Shaping an antibody against a TetR/AcrR family regulator

The target is a TetR/AcrR family transcriptional regulator from the Terrabacteria group, possibly just one domain of it. The site spans helical surfaces and the loops beside them. The binder is an antibody Fv with a heavy and a light chain, each numbered sequentially rather than by an antibody scheme.

Target: MVQTRRKCHIMGNKERNSYVRNAITDALLEMLKTRDLSAITIGEITEKAQVSRNSFYRNFASKEDIIRQRILTYLNEWRNRMKSEKSADQKHIYFILFDIAEQHKDFFLLLRDTNLLYLLQDEFFKNFGPTDEDNEIAAYSKAFFTYSTYGFLETWIRRGMSRTAKEMKKMLDQGASDKDL

Starting design: VH: EVQLQESGPSLVKPSQTLSLTCSVTGDFIDLLYLSWIRKFPGNKLEYMGYIAYYLPNFYHPSLKSRISITRDTSKNQHYLQLSSVTTEDTATYYCANGNLEYWGEGTLVTVSA VL: DIVLTQSPATLSVTPGDSVSLSCRASQSVGKRLHWYQQKSHESPRLLIKYASKLESGIPSRFSGSGSGTDFTLSINSVETEDFGMYFCQQDKTNPSTFGGGTKLEIK

The predicted pose of the binder on its target:
Amino acid sequence: MVQTRRKCHIMGNKERNSYVRNAITDALLEMLKTRDLSAITIGEITEKAQVSRNSFYRNFASKEDIIRQRILTYLNEWRNRMKSEKSADQKHIYFILFDIAEQHKDFFLLLRDTNLLYLLQDEFFKNFGPTDEDNEIAAYSKAFFTYSTYGFLETWIRRGMSRTAKEMKKMLDQGASDKDL
Amino acid sequence: EVQLQESGPSLVKPSQTLSLTCSVTGDFIDLLYLSWIRKFPGNKLEYMGYIAYYLPNFYHPSLKSRISITRDTSKNQHYLQLSSVTTEDTATYYCANGNLEYWGEGTLVTVSA
Amino acid sequence: DIVLTQSPATLSVTPGDSVSLSCRASQSVGKRLHWYQQKSHESPRLLIKYASKLESGIPSRFSGSGSGTDFTLSINSVETEDFGMYFCQQDKTNPSTFGGGTKLEIK
Repeated sequence: MVQTRRKCHIMGNKERNSYVRNAITDALLEMLKTRDLSAITIGEITEKAQVSRNSFYRNFASKEDIIRQRILTYLNEWRNRMKSEKSADQKHIYFILFDIAEQHKDFFLLLRDTNLLYLLQDEFFKNFGPTDEDNEIAAYSKAFFTYSTYGFLETWIRRGMSRTAKEMKKMLDQGASDKDL
Repeated sequence: EVQLQESGPSLVKPSQTLSLTCSVTGDFIDLLYLSWIRKFPGNKLEYMGYIAYYLPNFYHPSLKSRISITRDTSKNQHYLQLSSVTTEDTATYYCANGNLEYWGEGTLVTVSA
Repeated sequence: DIVLTQSPATLSVTPGDSVSLSCRASQSVGKRLHWYQQKSHESPRLLIKYASKLESGIPSRFSGSGSGTDFTLSINSVETEDFGMYFCQQDKTNPSTFGGGTKLEIK
């Protein structure tokens, strides 16, 4: 019998939740390679991830929410890199998004192949789209930025992301100069 | 989150052109259009105008003949020019994002001989 | 231009008092009325947007109400850090306009 106050290495709640979220997400993404989301049960996901159903519901509202939270991770990375940029050049802001998406190409192509790009669209506009609280100019400015940005991103994904992020930027630099806009 | 900082001369002679720079950093979605506002002695605030990425500039009608707002996106800077200044243009000048959620520190400009 | 009239011009209070500041618009601005605080040697800080929505990071003792032409900023239990100028602003119609301000000062 161990009388010691010693606890084995125990991850904090934040670290354990991050580990659990990643395990659940990786399990679902692997299952999606061969099965439709509608056919995959939460029980199957938790079994593959080796976590409890309690741990699932603590972290996610639904199966779709697994995908939404992964998308939000990448959108937050984009937002954070935008904040650290010294240039407000719109073409460079697009490039940052394409660069992040290229680094996770398999994920975005999986969403295309499983008809889940609507989740990407939903999260994109939820986070960057105009709101009723924006003044008129802010609302139209945000709408133009978000619809054009998302349109390029989705088109690139649907066409297989065959161009690199740098090639996408080069095309936008040549085709959408200040003279054309 | 956005940071804005005004810079330029603190003293300008009557009839000259006042030129100010706004340097910005932060989330691009909050910087899609930028505004200039000034505060006169006596705490009166006046909205001067804005520059937007996708829409025409707006200038307050009382300033329209004398004001120009421009930008250099490669430097993340925006510029205010106000020509033919008089002592009545003495004010603290602010730049802010379009919804006026984030403001610069302001810079006092005095117009005197 | 839409004229915003703030009253009173000065409000002298003791910390712990609850106060209300008025802003009246010369024509309807719907809910597009916003409130700012400006302390000495600081830039304006957004408190309330869209008449009643508390900005992130602003203490819950601040609240806003009203629509159309009559608007109120309320401070429940004034703290020493709350003294300074308060401005209303409309952005329903260009040009955007500001009220003349209310000075909140220690009695």

Every structure and outcome here is computed, and none is measured. Each variant is compared with the working design, the best so far. Binder residues are marked heavy or light, and all others are the target's.

At the start, heavy CDR-H1 and CDR-H2 lie against the helices around Ile93, Ile137 and Phe145. CDR-H3 and the light chain meet the polar loop from Glu133 to Asn135.

What happens with glutamate in place of heavy Ile29 and tryptophan in place of heavy Leu55? Ile29, in CDR-H1, rests on Lys142 and Phe145, and Leu55, in CDR-H2, on Ile137.

Prediction: Computed binding goes down. The glutamate meets Phe128 and forms a salt bridge with Arg79, which heavy Asp27 gives up as the pose shifts. The tryptophan covers Glu136, Ile137 and Tyr140. A charge may suit this aromatic neighborhood poorly, though either swap could be responsible.

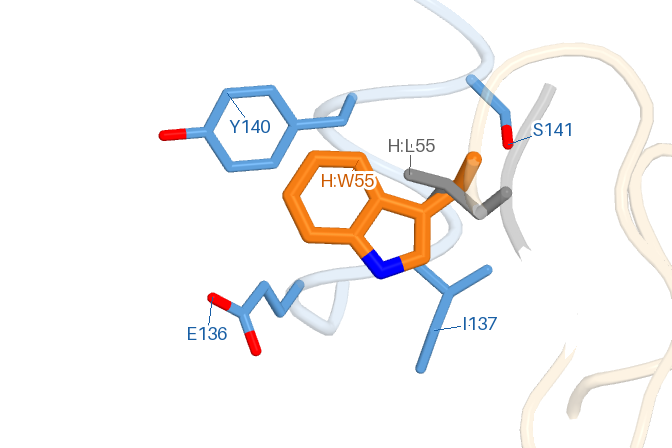
Tryptophan in place of heavy Leu55 near Ile137 and Tyr140, with the old side chain gray, the new one orange and target residues blue. Only one of the repeated predictions is pictured each time, with dashes for its possible hydrogen bonds; the text counts only contacts that most of the models share.

How about glutamate in place of heavy Asp27 and valine in place of light Asp91? Asp27 forms a salt bridge with Arg79, while Asp91, in CDR-L3, hydrogen-bonds to Asn135.

Prediction: Predicted binding is weaker. The glutamate keeps the salt bridge and reaches Lys83, but the valine finds no lasting partner. Its side chain cannot hydrogen-bond to Asn135, which is the likelier cost.

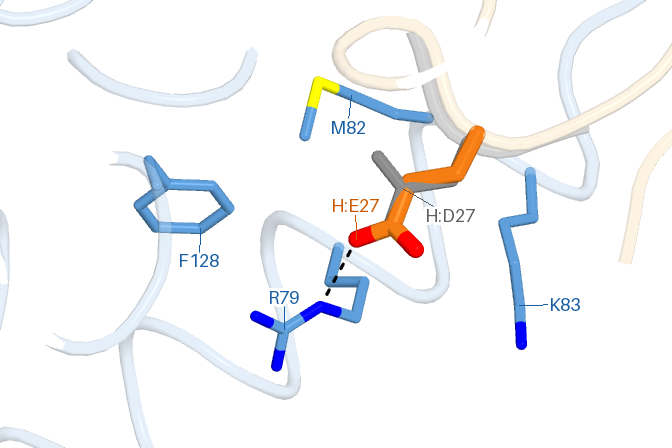
Glutamate in place of heavy Asp27, with Arg79 and Lys83.

What follows from lysine in place of heavy Tyr33 and tyrosine in place of heavy Gly98? Tyr33 hydrogen-bonds to Asn135 and lies on Ile137 and Ala138. Gly98, in CDR-H3, bonds to Asn135 through its backbone.

Prediction: Predicted binding is greatly reduced. No reliable binding arrangement emerges, so contacts cannot explain the result. A charge beside Ile137, or a ring where glycine leaves little room, may be disruptive.

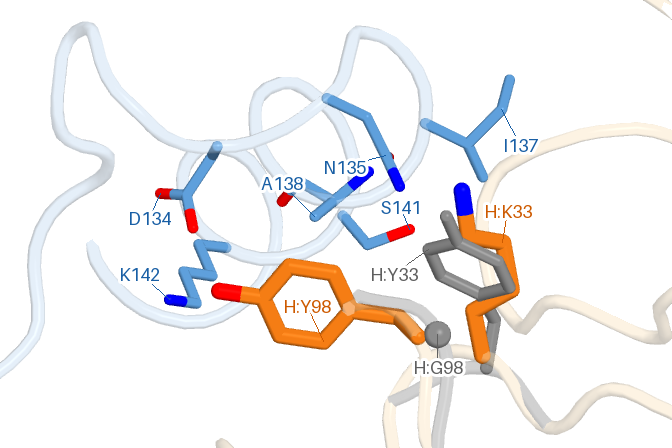
Lysine in place of heavy Tyr33 and tyrosine in place of heavy Gly98, overlaid on the earlier pose near Asn135 and Ile137.

What does proline in place of heavy Phe28 do, together with glutamine in place of light Asp91? Phe28 sits against Ala88, Gln90, Ile93 and Phe145, and Asp91 bonds to Asn135.

Prediction: Computed binding goes down. The binder shifts, bringing the proline against Trp78, Arg79, Met82, Ile93 and Phe128. The glutamine only grazes Asn135, and heavy Gly98 loses its bond there. Both the missing ring and the loosened polar network probably matter.

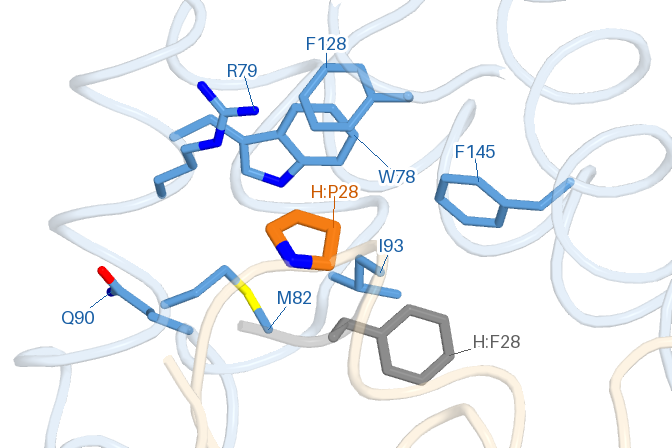
Proline in place of heavy Phe28, among Met82, Ile93, Phe128 and Phe145.

What comes of glutamine in place of heavy Asp27 and tyrosine in place of light Asp91? These acids engage Arg79 and Asn135, respectively.

Prediction: Predicted binding is reduced. The glutamine hydrogen-bonds to Arg79 without a charge pairing, and the tyrosine touches Asn135 without a hydrogen bond. The pose moves, drawing heavy Leu32 off Ser141 and Lys142. Neutral side chains seem to replace these acids incompletely.

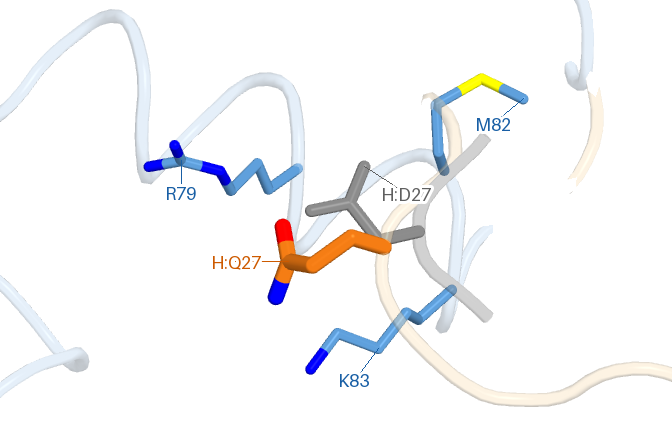
Glutamine in place of heavy Asp27, beside Arg79.

How does the design fare with asparagine in place of heavy Gly26 and glycine in place of heavy Tyr33? Gly26 skims Met82 and Lys83, while Tyr33 contacts Asn135, Ile137 and Ala138.

Prediction: Predicted binding is weaker. The asparagine bonds to the Lys83 backbone, but the new glycine hardly reaches Ile137 or Ser141. The Arg79 salt bridge also goes. Leaving Ile137 with less cover is a plausible cost.

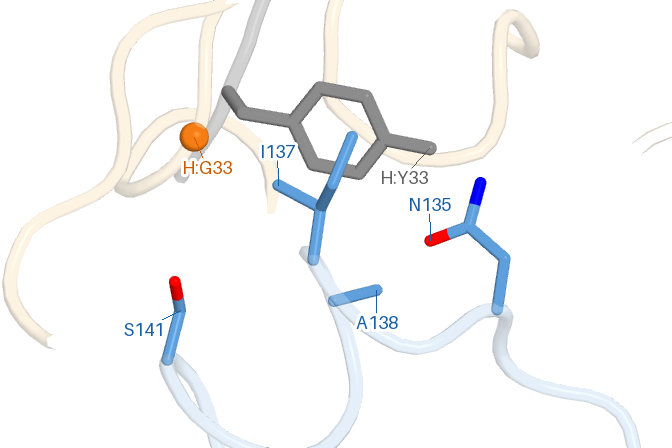
Glycine in place of heavy Tyr33, near Asn135, Ile137 and Ala138.

What happens with leucine in place of heavy Ile29 and phenylalanine in place of heavy Leu100? Ile29 touches Lys142 and Phe145, while Leu100, in CDR-H3, has no consistent target contact.

Prediction: Predicted binding is improved, and both swaps enter the working design. Leu29 nestles against Phe128 and Phe145, while Phe100 just brushes Asn135. Heavy Tyr33 loses its bond to Asn135. Leucine branches farther from the backbone than isoleucine, which may fit these target rings better.

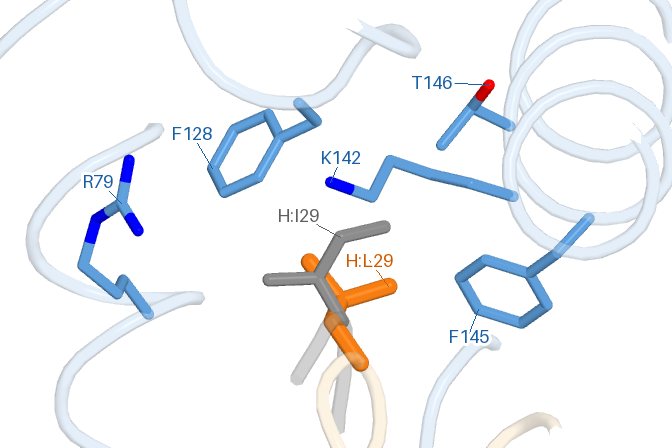
Leucine in place of heavy Ile29, with Phe128, Lys142 and Phe145.

How about isoleucine in place of heavy Leu32 and serine in place of light Asp91? Leu32 lies along Ser141, Lys142 and Phe145, and Asp91 still bonds to Asn135.

Prediction: Computed binding goes down. The isoleucine trades Phe145 for Ala138, and the serine scarcely meets Asn135. Every replacement of light Asp91 so far loses that hydrogen bond, which suggests it is valuable, although each comes with another swap.

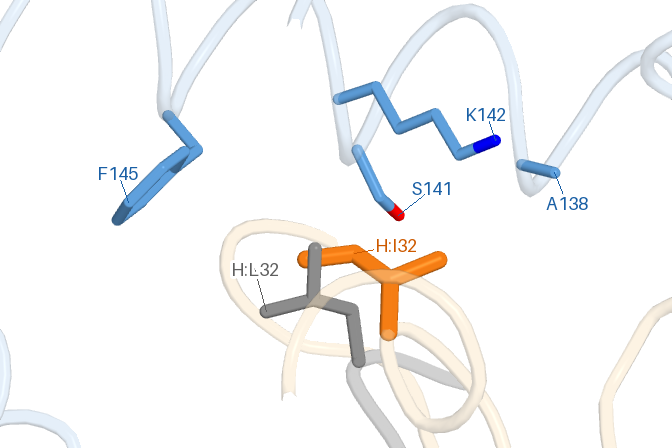
Isoleucine in place of heavy Leu32, near Ala138, Ser141, Lys142 and Phe145.

What follows from phenylalanine in place of heavy Leu55 and tryptophan in place of light Tyr50? Leu55 now rests on Tyr140. Tyr50, in CDR-L2, lies against Glu133 and bonds to its backbone.

Prediction: Predicted binding is stronger, and the working design takes both swaps. Phe55 spans Ile137 and Tyr140, while Trp50 preserves the Glu133 contacts. Heavy Tyr33 regains its bond to Asn135. A phenyl ring may suit this hydrophobic patch, though the swaps cannot be credited separately.

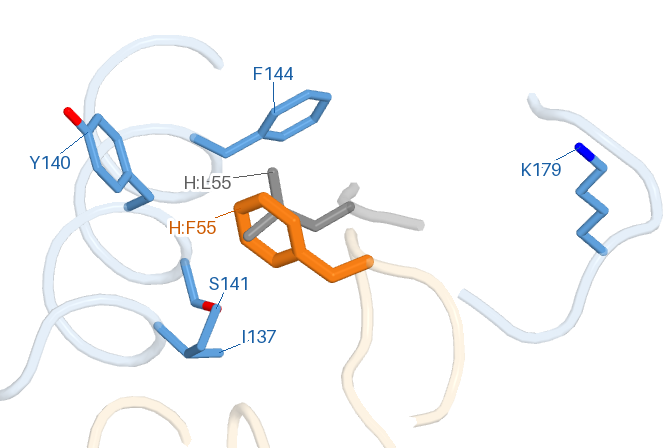
Phenylalanine in place of heavy Leu55, with Ile137 and Tyr140.

What does arginine in place of heavy Phe55 do, along with alanine in place of heavy Gly98? Phe55 covers Ile137 and Tyr140, and the Gly98 backbone bonds to Asn135.

Prediction: Computed binding goes down sharply. Neither new residue holds a target contact, and heavy Tyr54 leaves Gln90. Arginine probably matches the hydrophobic patch poorly, and even a methyl group may disturb the backbone at heavy position 98.

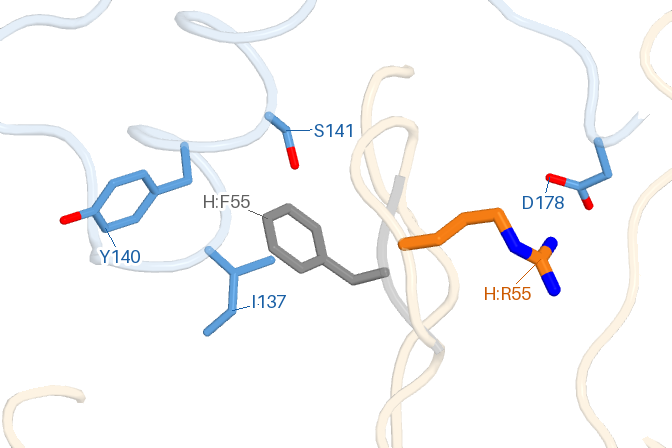
Arginine in place of heavy Phe55, near Ile137 and Tyr140.

What comes of isoleucine in place of heavy Phe28 and leucine in place of heavy Tyr54? Phe28 contacts Ala88, Gln90, Ile93 and Phe145. Tyr54 hydrogen-bonds to Gln90 and lies against Ser141, Phe144, Phe145 and Leu181.

Prediction: Predicted binding is much weaker. The isoleucine keeps most of its predecessor's partners, exchanging Ala88 for Met82, but the leucine retains only Phe144. Losing tyrosine's broad ring and bonding hydroxyl looks like the larger cost.

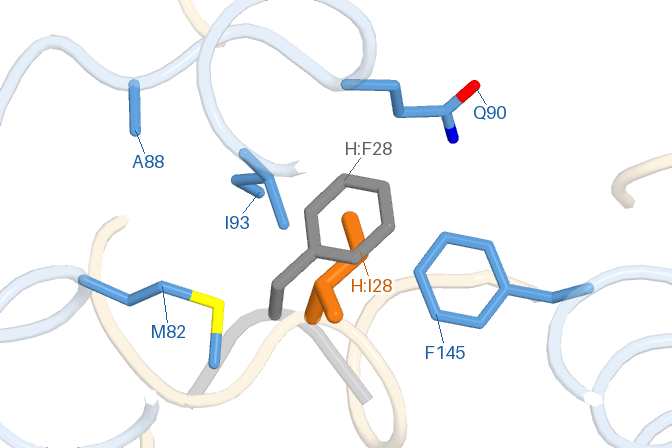
Isoleucine in place of heavy Phe28, among Met82, Gln90, Ile93 and Phe145.

How does the design fare with tyrosine in place of heavy Leu29 and isoleucine in place of heavy Tyr53? Leu29 touches Phe128 and Phe145, while Tyr53 hydrogen-bonds to the Ala88 backbone.

Prediction: Predicted binding is reduced. The new tyrosine adds Met82, Lys142 and a hydrogen bond to Thr146, but the isoleucine makes only glancing contact with Gln90 and Ser141. Losing the Ala88 bond and the Arg79 salt bridge may outweigh those additions.

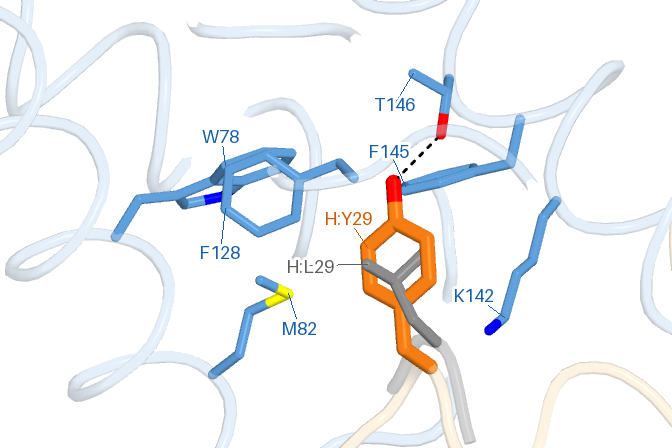
Tyrosine in place of heavy Leu29, with Phe128, Phe145 and Thr146.

What happens with glutamine in place of heavy Phe55 and asparagine in place of light Arg32? Phe55 lies on Ile137 and Tyr140. Arg32, in CDR-L1, bonds to the backbone of Glu133 and Asp134 and touches Asn135.

Prediction: Computed binding goes down. The glutamine bonds to Ser141 and the Ile137 backbone but leaves Tyr140. The asparagine, probably too short to reach the loop, makes no lasting contact, and light Asp91 also loses Asn135.

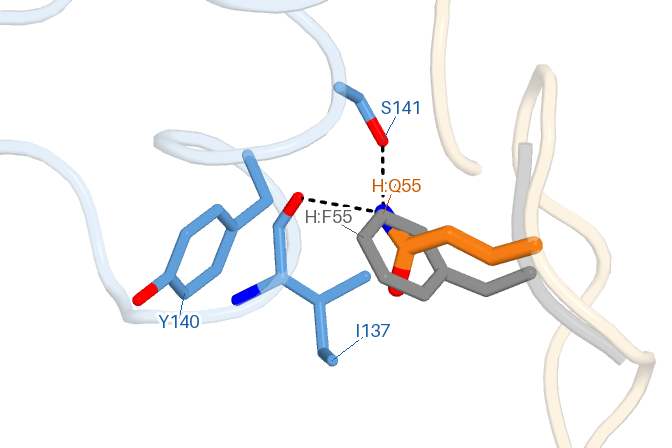
Glutamine in place of heavy Phe55, near Ile137, Tyr140 and Ser141.

How about phenylalanine in place of heavy Leu31 and valine in place of heavy Tyr33? Leu31 has no regular target partner, while Tyr33 bonds to Asn135 and contacts Ile137 and Ala138.

Prediction: Computed binding goes up, and both swaps join the working design. Phe31 has no regular partner either, Val33 touches only Ile137, and heavy Phe55 gains Ser141. The contacts do not readily explain the gain. Valine may supply enough hydrophobic cover for Ile137, as lysine and glycine may not.

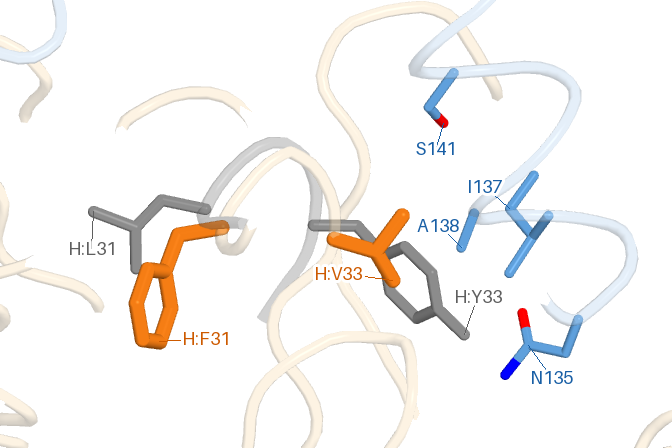
Valine in place of heavy Tyr33 and phenylalanine in place of heavy Leu31, with Asn135, Ile137 and Ala138.

What follows from leucine in place of heavy Phe100 and phenylalanine in place of light Trp50? Phe100 brushes Asn135, and Trp50 rests on Glu133.

Prediction: Predicted binding is essentially unchanged, so the working design stays. The leucine makes no steady contact, the new ring still meets Glu133, and light Asp91 loses its bond to Asn135. Both positions seem tolerant, hinting that heavy Leu29 matters more than Phe100 in their shared gain.

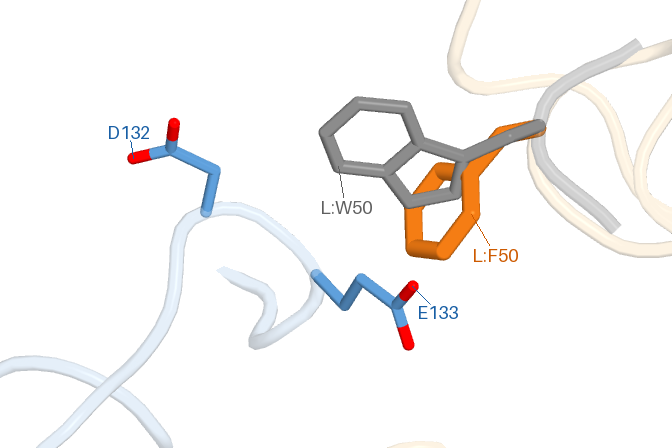
Phenylalanine in place of light Trp50, beside Asp132 and Glu133.

What does glutamate in place of heavy Tyr53 do, together with isoleucine in place of heavy Phe55? Tyr53 bonds to the Ala88 backbone, and Phe55 covers Ile137, Tyr140 and Ser141.

Prediction: Predicted binding is weaker. The glutamate bonds to Ser141 through its own backbone, and the isoleucine keeps Tyr140 and Ser141. The missing Ala88 bond and Ile137 contact may both contribute.

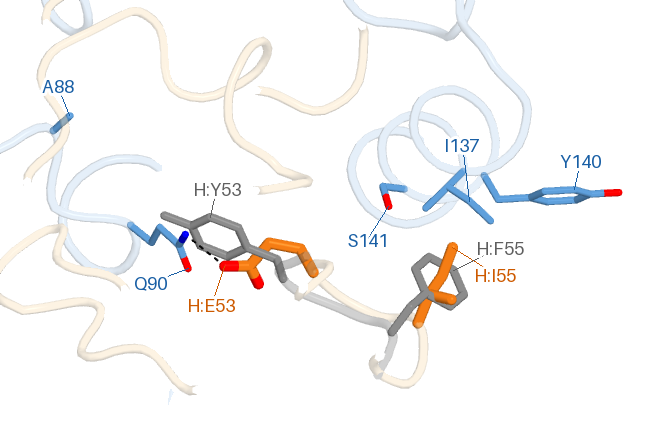
Isoleucine in place of heavy Phe55 and glutamate in place of heavy Tyr53, with Ala88, Ile137, Tyr140 and Ser141.

The best design overall carries heavy Leu29, Phe31, Val33, Phe55 and Phe100, plus light Trp50. Its predicted binding is much stronger than the starting design's, and its interface is modelled with confidence.

Final design: VH: EVQLQESGPSLVKPSQTLSLTCSVTGDFLDFLVLSWIRKFPGNKLEYMGYIAYYFPNFYHPSLKSRISITRDTSKNQHYLQLSSVTTEDTATYYCANGNFEYWGEGTLVTVSA VL: DIVLTQSPATLSVTPGDSVSLSCRASQSVGKRLHWYQQKSHESPRLLIKWASKLESGIPSRFSGSGSGTDFTLSINSVETEDFGMYFCQQDKTNPSTFGGGTKLEIK

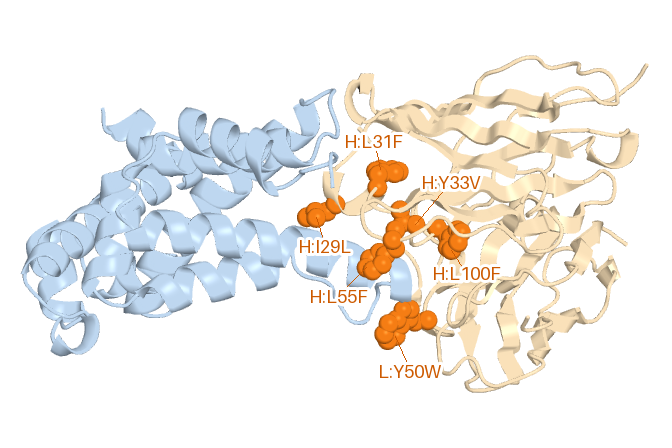
The final complex, with the target pale blue, the binder pale orange and side chains that differ from the start as orange spheres.

What does this target want? Since the swaps come in pairs, single-position preferences are inferences. On the helices, the predictions favor hydrophobic side chains of suitable shape: heavy Phe28 against Ile93 and Phe145, Leu29 against Phe128 and Phe145, Leu32 along Ser141 and Lys142, and Val33 and Phe55 over Ile137. They also favor tyrosines at heavy 53 and 54, bonding to the Ala88 backbone and Gln90.

At the loop from Asp132 to Asn135, they favor hydrogen bonding from heavy Gly98 and Asn99 and light Arg32 and Asp91. Glu133 takes an aromatic ring at light 50 and a salt bridge from light Lys53. The predictions argue against charges at heavy 29, 33 and 55, any side chain at heavy 98, shortening light Arg32, and replacing heavy Tyr54 or light Asp91.